Substitutions in a minibinder against a MalT-like TPR protein

The target was a MalT-like TPR region domain-containing protein from Mucilaginibacter.

Target sequence: MSAYLLLEREKAVMKAAQHHMRFHQYYEASYNFSALAELYVMENRLSEAKWYYLQSLLLSRRQGDQWHTFKNLSALGLIKADLGDIGQAQQDLSEARSIAVAMGRKTDVVDVDAKIYYVRTNKIWLPKSELRYADAAELPVKIK

Starting binder: NEFDIEKFSEEVMEIAMEAFKMPAKSQVKIFKAIVKLLDKVIKEAEDEDDPDEDLIKQLKFMKKFFENDLDYAKEQYKKSLK

Here is the predicted structure of the unmutated complex.
Amino acid sequence: MSAYLLLEREKAVMKAAQHHMRFHQYYEASYNFSALAELYVMENRLSEAKWYYLQSLLLSRRQGDQWHTFKNLSALGLIKADLGDIGQAQQDLSEARSIAVAMGRKTDVVDVDAKIYYVRTNKIWLPKSELRYADAAELPVKIK
Amino acid sequence: NEFDIEKFSEEVMEIAMEAFKMPAKSQVKIFKAIVKLLDKVIKEAEDEDDPDEDLIKQLKFMKKFFENDLDYAKEQYKKSLK
């Protein structure tokens, strides 16, 4: 996606997020915030992406949206690990795993376990794939 | 004591959520206070001996988000006077 198209998409999603917050549409706002976070990941702006995933997580928890809460925690875990916050990353992924178990989603438990293993064993800062945070479990893991 | 951006962000966002339920004049007052608080917290973070650049980026980004809310509230208040 071109830098121009990314900027236009960011503006549109930001406008939607603030509209939904103003009108107390927190379910929709939570998805707007995670969509913004994904766009910032594509731009390699991890600190900003982290902030939007945190707001999405706050809202998804308040809405009782287990699926979205799981997705937000999974993305946050990888972002925090890449920012050097390994302990917090493992905390978020542990909670994501518990939610996947509670939902009975066996494939998602396996996917989170792979992320936990990656965080625990990754000793080299590798170039990031923007898509690895966007809940794309089928994306290849980088080989050292 | 390490600054907990996650708890801070949560508390500020909860205040903002309550502010959106209020008349525009009250929203202006509240979002001004939020922006002022963020200015203070950012300055304190920048003045640390070993500043946490990730934290400072998040705080500045958070400030920009609520400045948009302040501007919108000012517009709505201005319209309400007509």

All structures and effects on binding were computed, not measured.

The first mutant, F20E/K82Q, likely had no effect on binding, from what the model said. In the binder's first helix, Phe20 had rested against target Met21 and Arg22. Glutamate kept only the Arg22 contact, while binder Met17 shifted from target Arg62 to Met21, perhaps making up the loss. Binder position 82, in a loop, had no consistent partner either way. The starting design remained the running best.

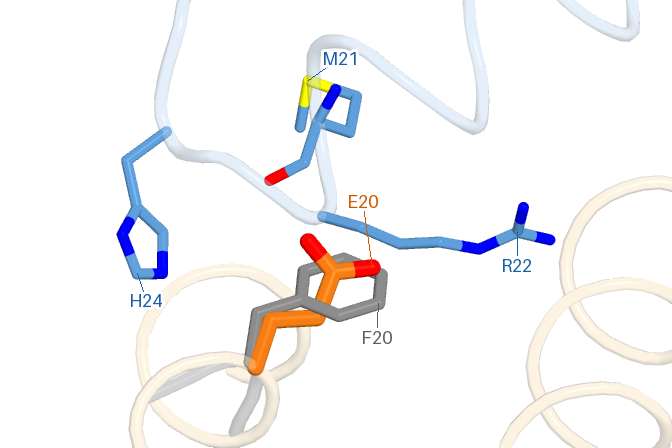
F20E, with the old side chain in gray, the new one in orange, and target Met21, Arg22 and His24 in blue. In every panel, a dashed line is a polar contact in that particular model; the description keeps to bonds found in a majority of the models.

For K21S/M62K, the prediction was far worse binding. Binder Lys21 had touched target His24, and Met62, in the third helix, had lain against target Trp51. The mutant could not be placed on the target with confidence, so there were no new contacts to read. Burying a charge beside the tryptophan was a plausible cost, but neither substitution was tested alone.

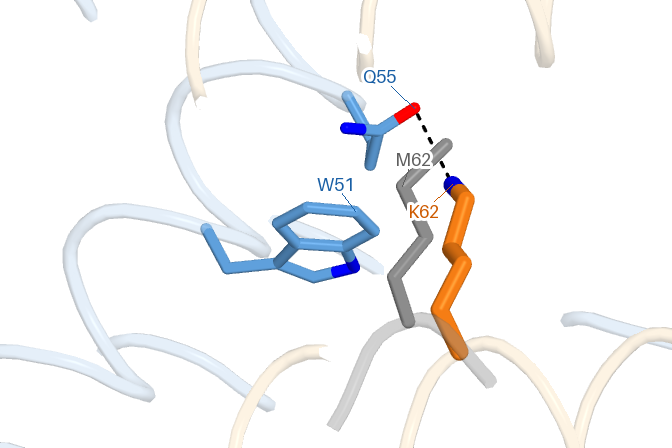
M62K beside target Trp51 and Gln55.

Binding with F20W was predicted to improve. The tryptophan lay against target Arg22, while the contact with target Met21 passed to binder Met17, and binder Asp69 gained a hydrogen bond to target Gln18. A broad, electron-rich indole is a good partner for arginine, which may explain its advantage over phenylalanine. This mutant became the running best.

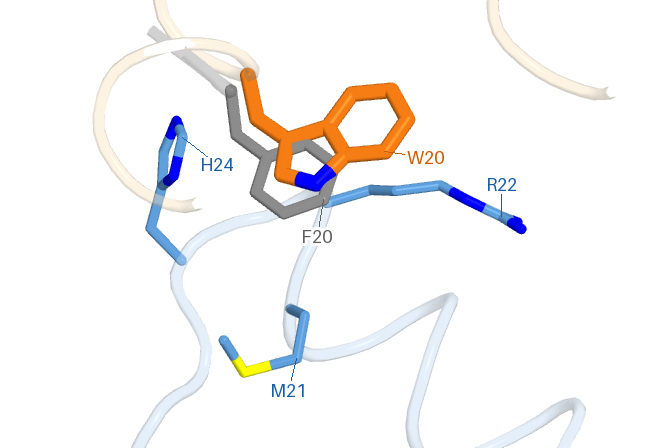
F20W with target Met21, Arg22 and His24.

According to the model, F65A likely weakened binding by a large margin. From the binder's third helix, Phe65 had nestled among target Met14, Gln18, Phe33 and Trp51, with a backbone hydrogen bond to Gln18. Alanine held none of these contacts, and binder Ser9 also lost its hydrogen bond to Trp51. Removing the ring presumably left a largely hydrophobic pocket empty.

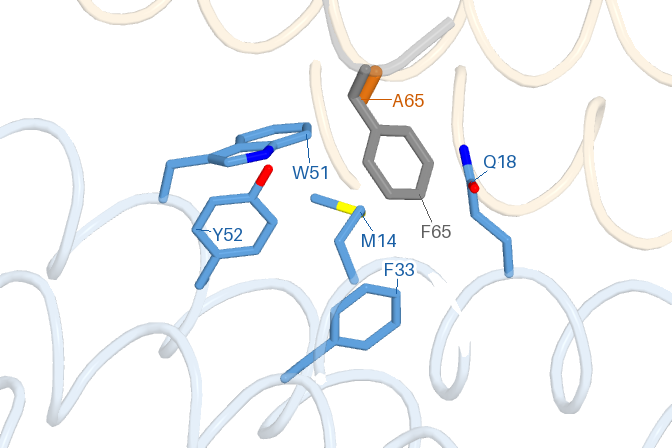
F65A among target Met14, Gln18, Phe33, Trp51 and Tyr52.

For K57R/D69A, both in the third helix, the computed call was better binding. Binder Arg57 kept the lysine's contact with target Ser47 and also reached Glu48, a suitable neighbour for a positive side chain. Binder Ala69 gave up the hydrogen bond to target Gln18 and only grazed it, while Trp20 picked up target Met21. The longer reach, the removal of an acid, or both could have helped. The pair joined F20W in the running best.

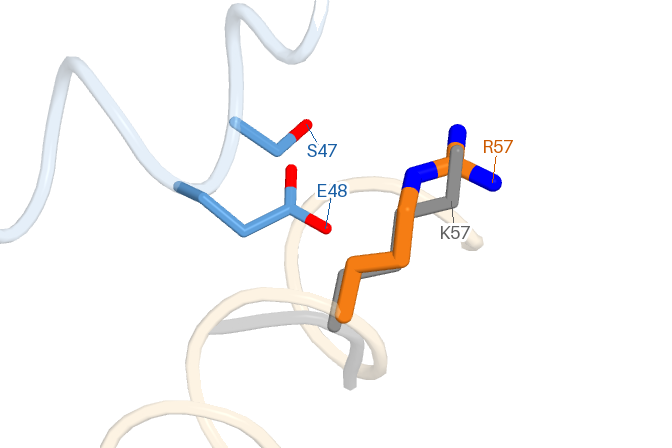
K57R next to target Ser47 and Glu48.

Binding with E14K was predicted to hold. Glu14, in the binder's first helix, had formed a salt bridge with target Arg62, and lysine put a like charge there instead. That even a reversal was tolerated suggested that the bridge contributed little, as is common for ion pairs open to water. The substitution was not kept.

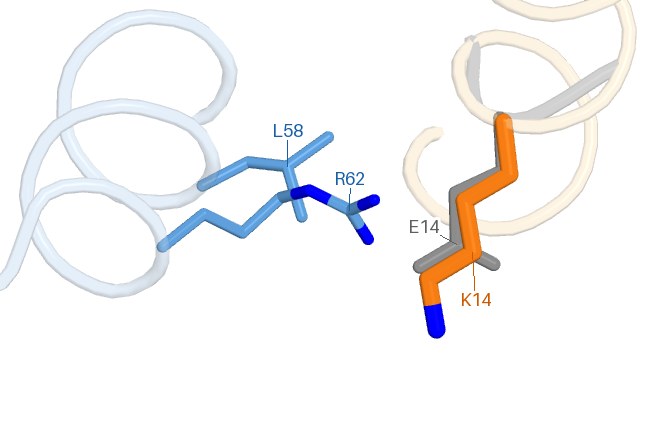
E14K near target Leu58 and Arg62.

As modelled, E10Y/D54Q likely left binding unchanged. In the first helix, binder Tyr10 retained the glutamate's contact with target Leu58, leaned on Leu54 and hydrogen-bonded to that leucine's backbone. In the third helix, binder Gln54 exchanged a hydrogen bond to target Ser47 for contact with Leu83. Gains and losses may have cancelled, or each may have been small. The running best stood.

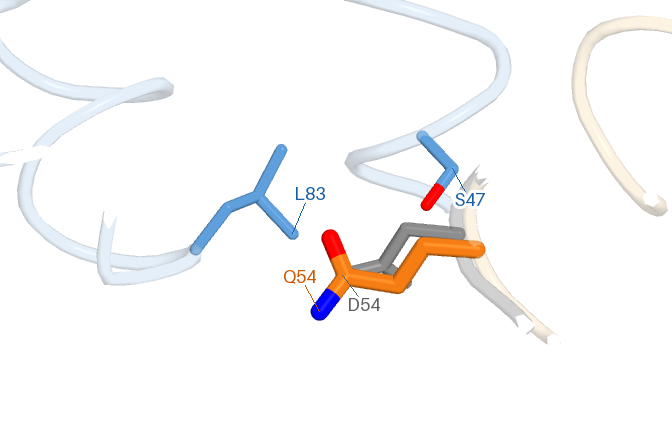
D54Q with target Ser47 and Leu83.

For M62Q/Y72F, the prediction was no difference. Binder Gln62 still lay against target Trp51, and Phe72, further along the third helix, still met target Arg22. Binder Gln58 and Phe66 also came against Trp51, although Ser9 lost its hydrogen bond there. Position 62 therefore seemed able to accept a neutral polar side chain, and the tyrosine hydroxyl looked dispensable, at least in this pairing. Neither was carried forward.

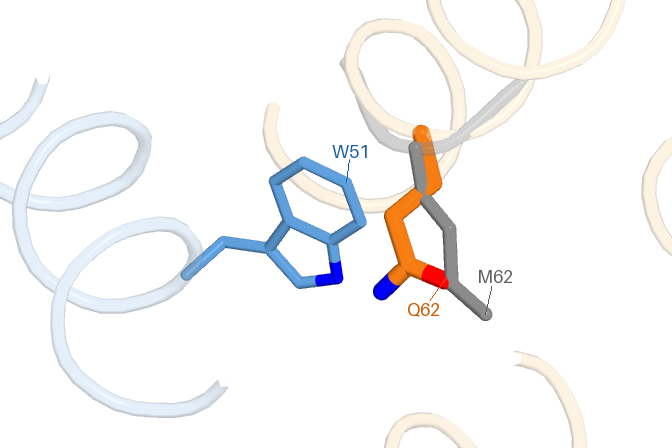
M62Q against target Trp51.

Binding with E6R/M13F, both in the first helix, was predicted to worsen sharply. Binder Glu6 had formed a salt bridge with target Lys80. Arginine found a new partner in target Asp92, but sat close to the positive Arg61 and Lys80. Binder Phe13 kept the methionine's contacts with target Gln55 and Leu58 and added Met21, Phe33 and Trp51. Charge repulsion or crowding by the rigid ring could have outweighed those additions, but their effects could not be separated.

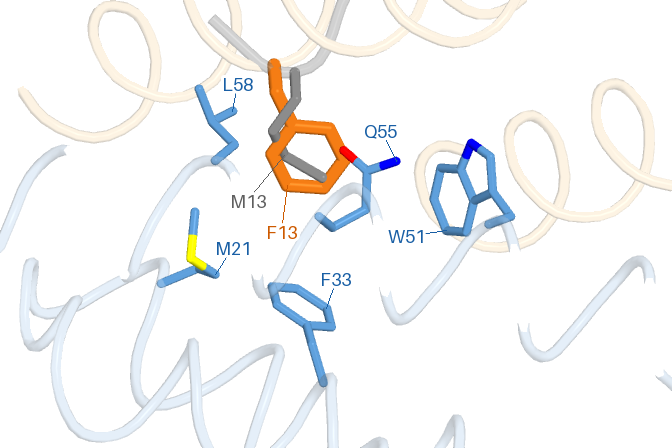
M13F among target Met21, Phe33, Trp51, Gln55 and Leu58.

The model indicated that E14D likely had no effect on binding. The shorter acid still paired with target Arg62, which gained a salt bridge to binder Glu10 and lost contact with binder Met17. Together with the lysine result, this suggested that position 14 was fairly indifferent to both length and charge. The running best kept its glutamate.

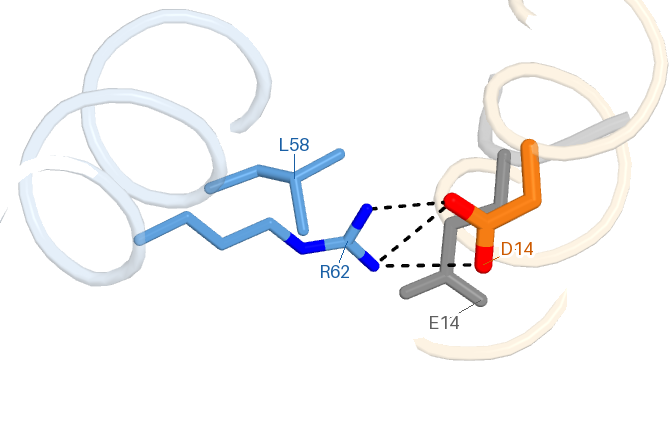
E14D near target Leu58 and Arg62.

For W20H, the computed call was worse binding. Histidine still touched target Met21 and Arg22 and added a backbone hydrogen bond to His24. However, binder Met17 lost target Met21, and binder Phe61 lost target Trp51. In this background, the smaller ring may have supported the surrounding packing less well.

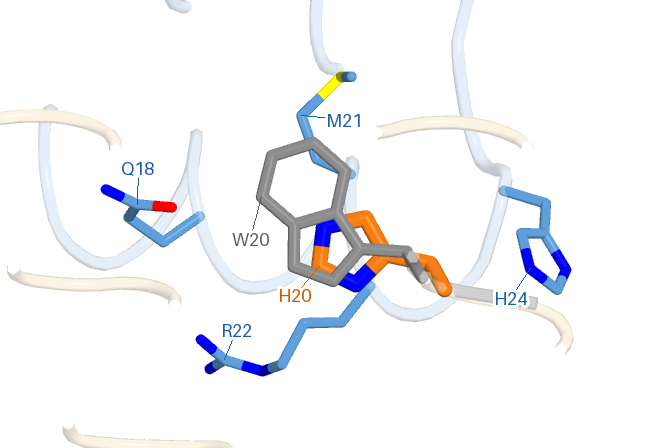
W20H with target Gln18, Met21, Arg22 and His24.

Binding with M17E was predicted to worsen. From the binder's first helix, Met17 had reached target Met21, Tyr26, Leu59 and Arg62. Glutamate lost Leu59 and formed a salt bridge with Arg62, while binder Glu14 lost its own bridge to that arginine. The mutant thus seemed to trade one ion pair for another while putting a charge into a mostly nonpolar patch.

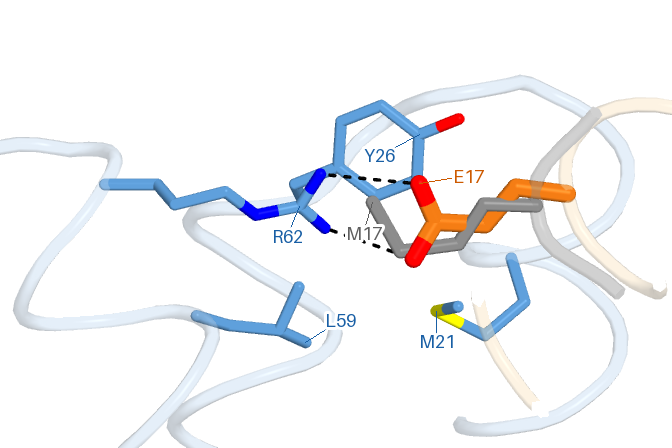
M17E among target Met21, Tyr26, Leu59 and Arg62.

From what the model said, M13R likely diminished binding. Arginine retained the methionine's contacts with target Gln55 and Leu58, added Trp51 and Leu54, and hydrogen-bonded to Gln55 and the Trp51 backbone. Around it, binder Glu6 left target Leu54 and Lys80 for Lys50, and binder Ser9 lost its bond to Trp51. The new hydrogen bonds probably did not repay the cost of burying a charge and unsettling its neighbours.

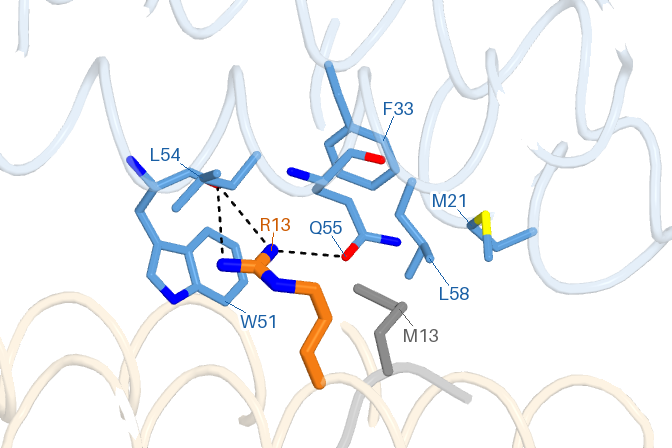
M13R with target Met21, Phe33, Trp51, Leu54, Gln55 and Leu58.

For F61A, the prediction was better binding. Phe61, in the binder's third helix, had touched target Tyr40, Glu48, Trp51 and Tyr52. Alanine kept only Glu48, while binder Gln58 gained contact with Trp51. The contacts alone did not explain the gain, though removing a bulky ring may have let the helix sit more comfortably. F61A was added to the running best.

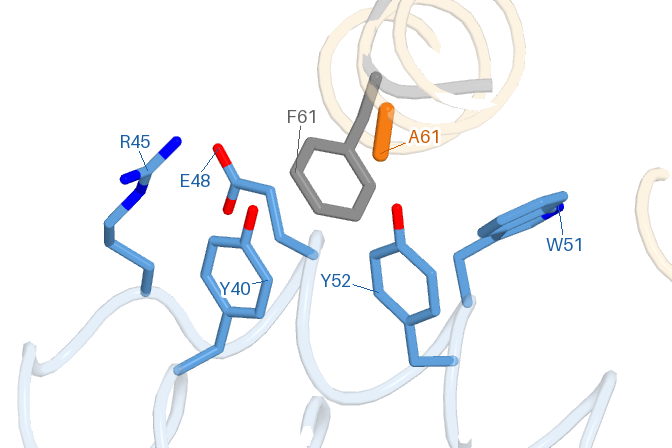
F61A with target Tyr40, Arg45, Glu48, Trp51 and Tyr52.

Binding with A61T/F65L was expected to hold. Binder Thr61 reached beyond target Glu48 to Trp51 and Tyr52. Binder Leu65 preserved the ring's contacts with target Met14, Phe33 and Trp51, along with the backbone hydrogen bond to Gln18. Leucine apparently filled enough of the pocket that alanine had left empty, although threonine might have offset some loss. The pair was not kept.

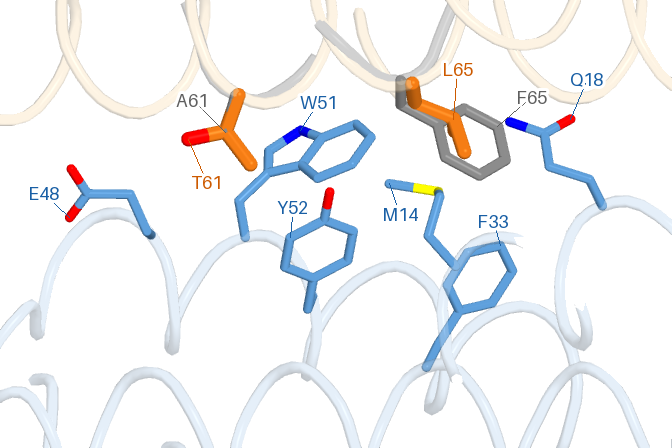
A61T/F65L among target Met14, Gln18, Phe33, Glu48, Trp51 and Tyr52.

In the model, Y72L likely made no difference to binding. The tyrosine had lain against target Arg22, whereas leucine touched Gln18, and binder Gln76 supplied a hydrogen bond to the arginine. That exchange may be why an aromatic ring was not needed here. The running best was unchanged.

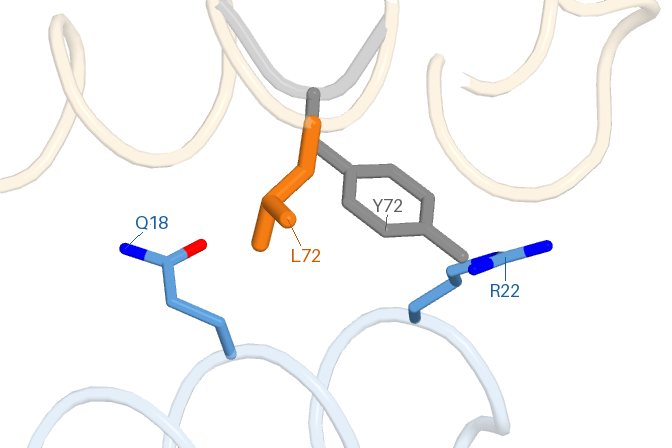
Y72L beside target Gln18 and Arg22.

For A69R, the computed call was worse binding. Where binder Ala69 had only brushed target Gln18, arginine brought a positive charge close to target Arg22. Repulsion was the simplest reading, with the extra bulk possibly contributing.

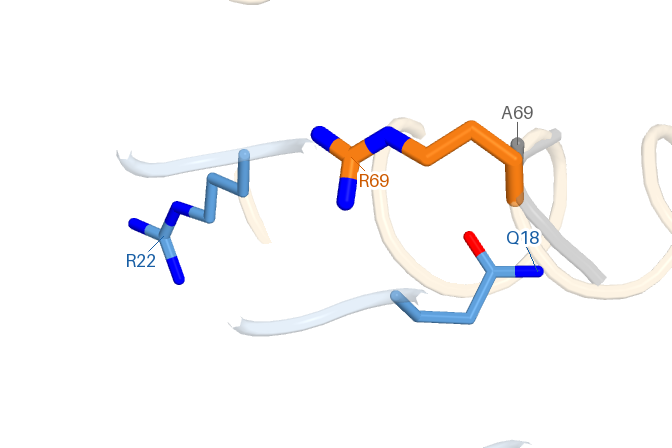
A69R near target Gln18 and Arg22.

Binding with Q58E was predicted to hold. In the binder's third helix, Gln58 had touched target Ser47, Lys50 and Trp51. Glutamate let go of Ser47 and formed a salt bridge with Lys50, but binder Asp54 lost its bridge to the same lysine. The lysine seemed merely to have changed partners, and the substitution was not kept.

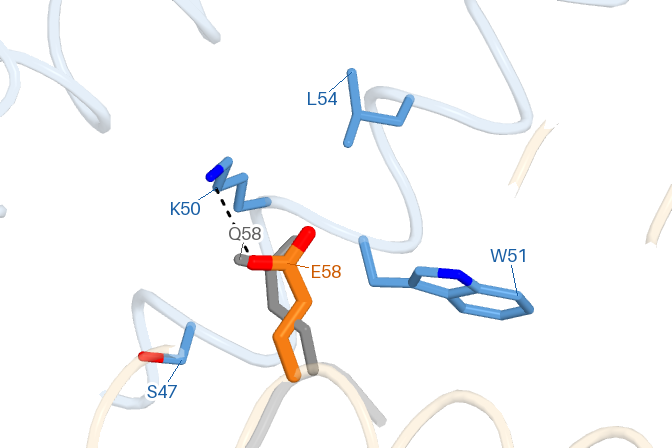
Q58E with target Ser47, Lys50, Trp51 and Leu54.

Tried again with Ala61 now in the binder, W20H likely had no effect on binding, according to the model. Histidine kept the tryptophan's contacts with target Met21 and Arg22 and hydrogen-bonded to the Met21 backbone. This time binder Met17 gained target Met21, though it lost Leu59. The contrast with the earlier W20H mutant suggested that the value of the large ring depended on the rest of the interface. Tryptophan stayed.

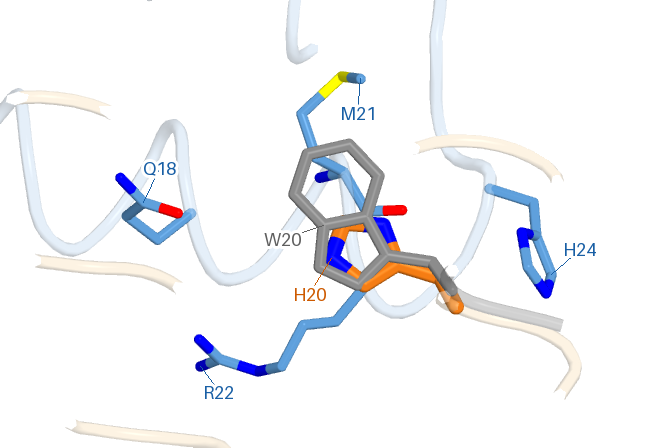
W20H beside target Gln18, Met21, Arg22 and His24.

The best design overall carried F20W/K57R/F61A/D69A. It was predicted to bind far better than the starting design, and its interface was modelled with confidence.

Final binder: NEFDIEKFSEEVMEIAMEAWKMPAKSQVKIFKAIVKLLDKVIKEAEDEDDPDEDLIRQLKAMKKFFENALDYAKEQYKKSLK

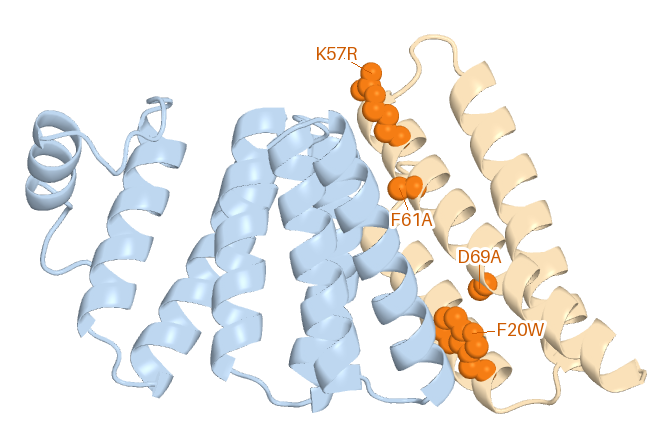
The whole final complex, with the target in pale blue, the binder in pale orange and the side chains that differ from the start as orange spheres.

Taken together, the predictions favored a binder that gripped this target with hydrophobic side chains from its first and third helices. Binder position 65 needed a sizeable one for the pocket of target Met14, Phe33 and Trp51: phenylalanine, or leucine when accompanied by Thr61. Methionine was favored at 13, against target Gln55 and Leu58, and at 17, against target Tyr26 and Leu59. Tryptophan at 20 was the most dependable partner for target Met21 and Arg22, although histidine matched it in one background. Alanine was preferred to phenylalanine at 61, and alanine at 69 was favored together with arginine at 57, near target Ser47 and Glu48. Binder positions 14, 58 and 72 tolerated the substitutions tried, and rearranging salt bridges there brought no predicted gain.

The predictions argued against emptying the pocket at binder position 65, placing arginine at 13 or glutamate at 17, and setting a positive charge at 69 beside target Arg22. They also strongly disfavored K21S/M62K and E6R/M13F, though only as pairs. Matching the size and polarity of each side chain to its site appeared to matter more than adding contacts.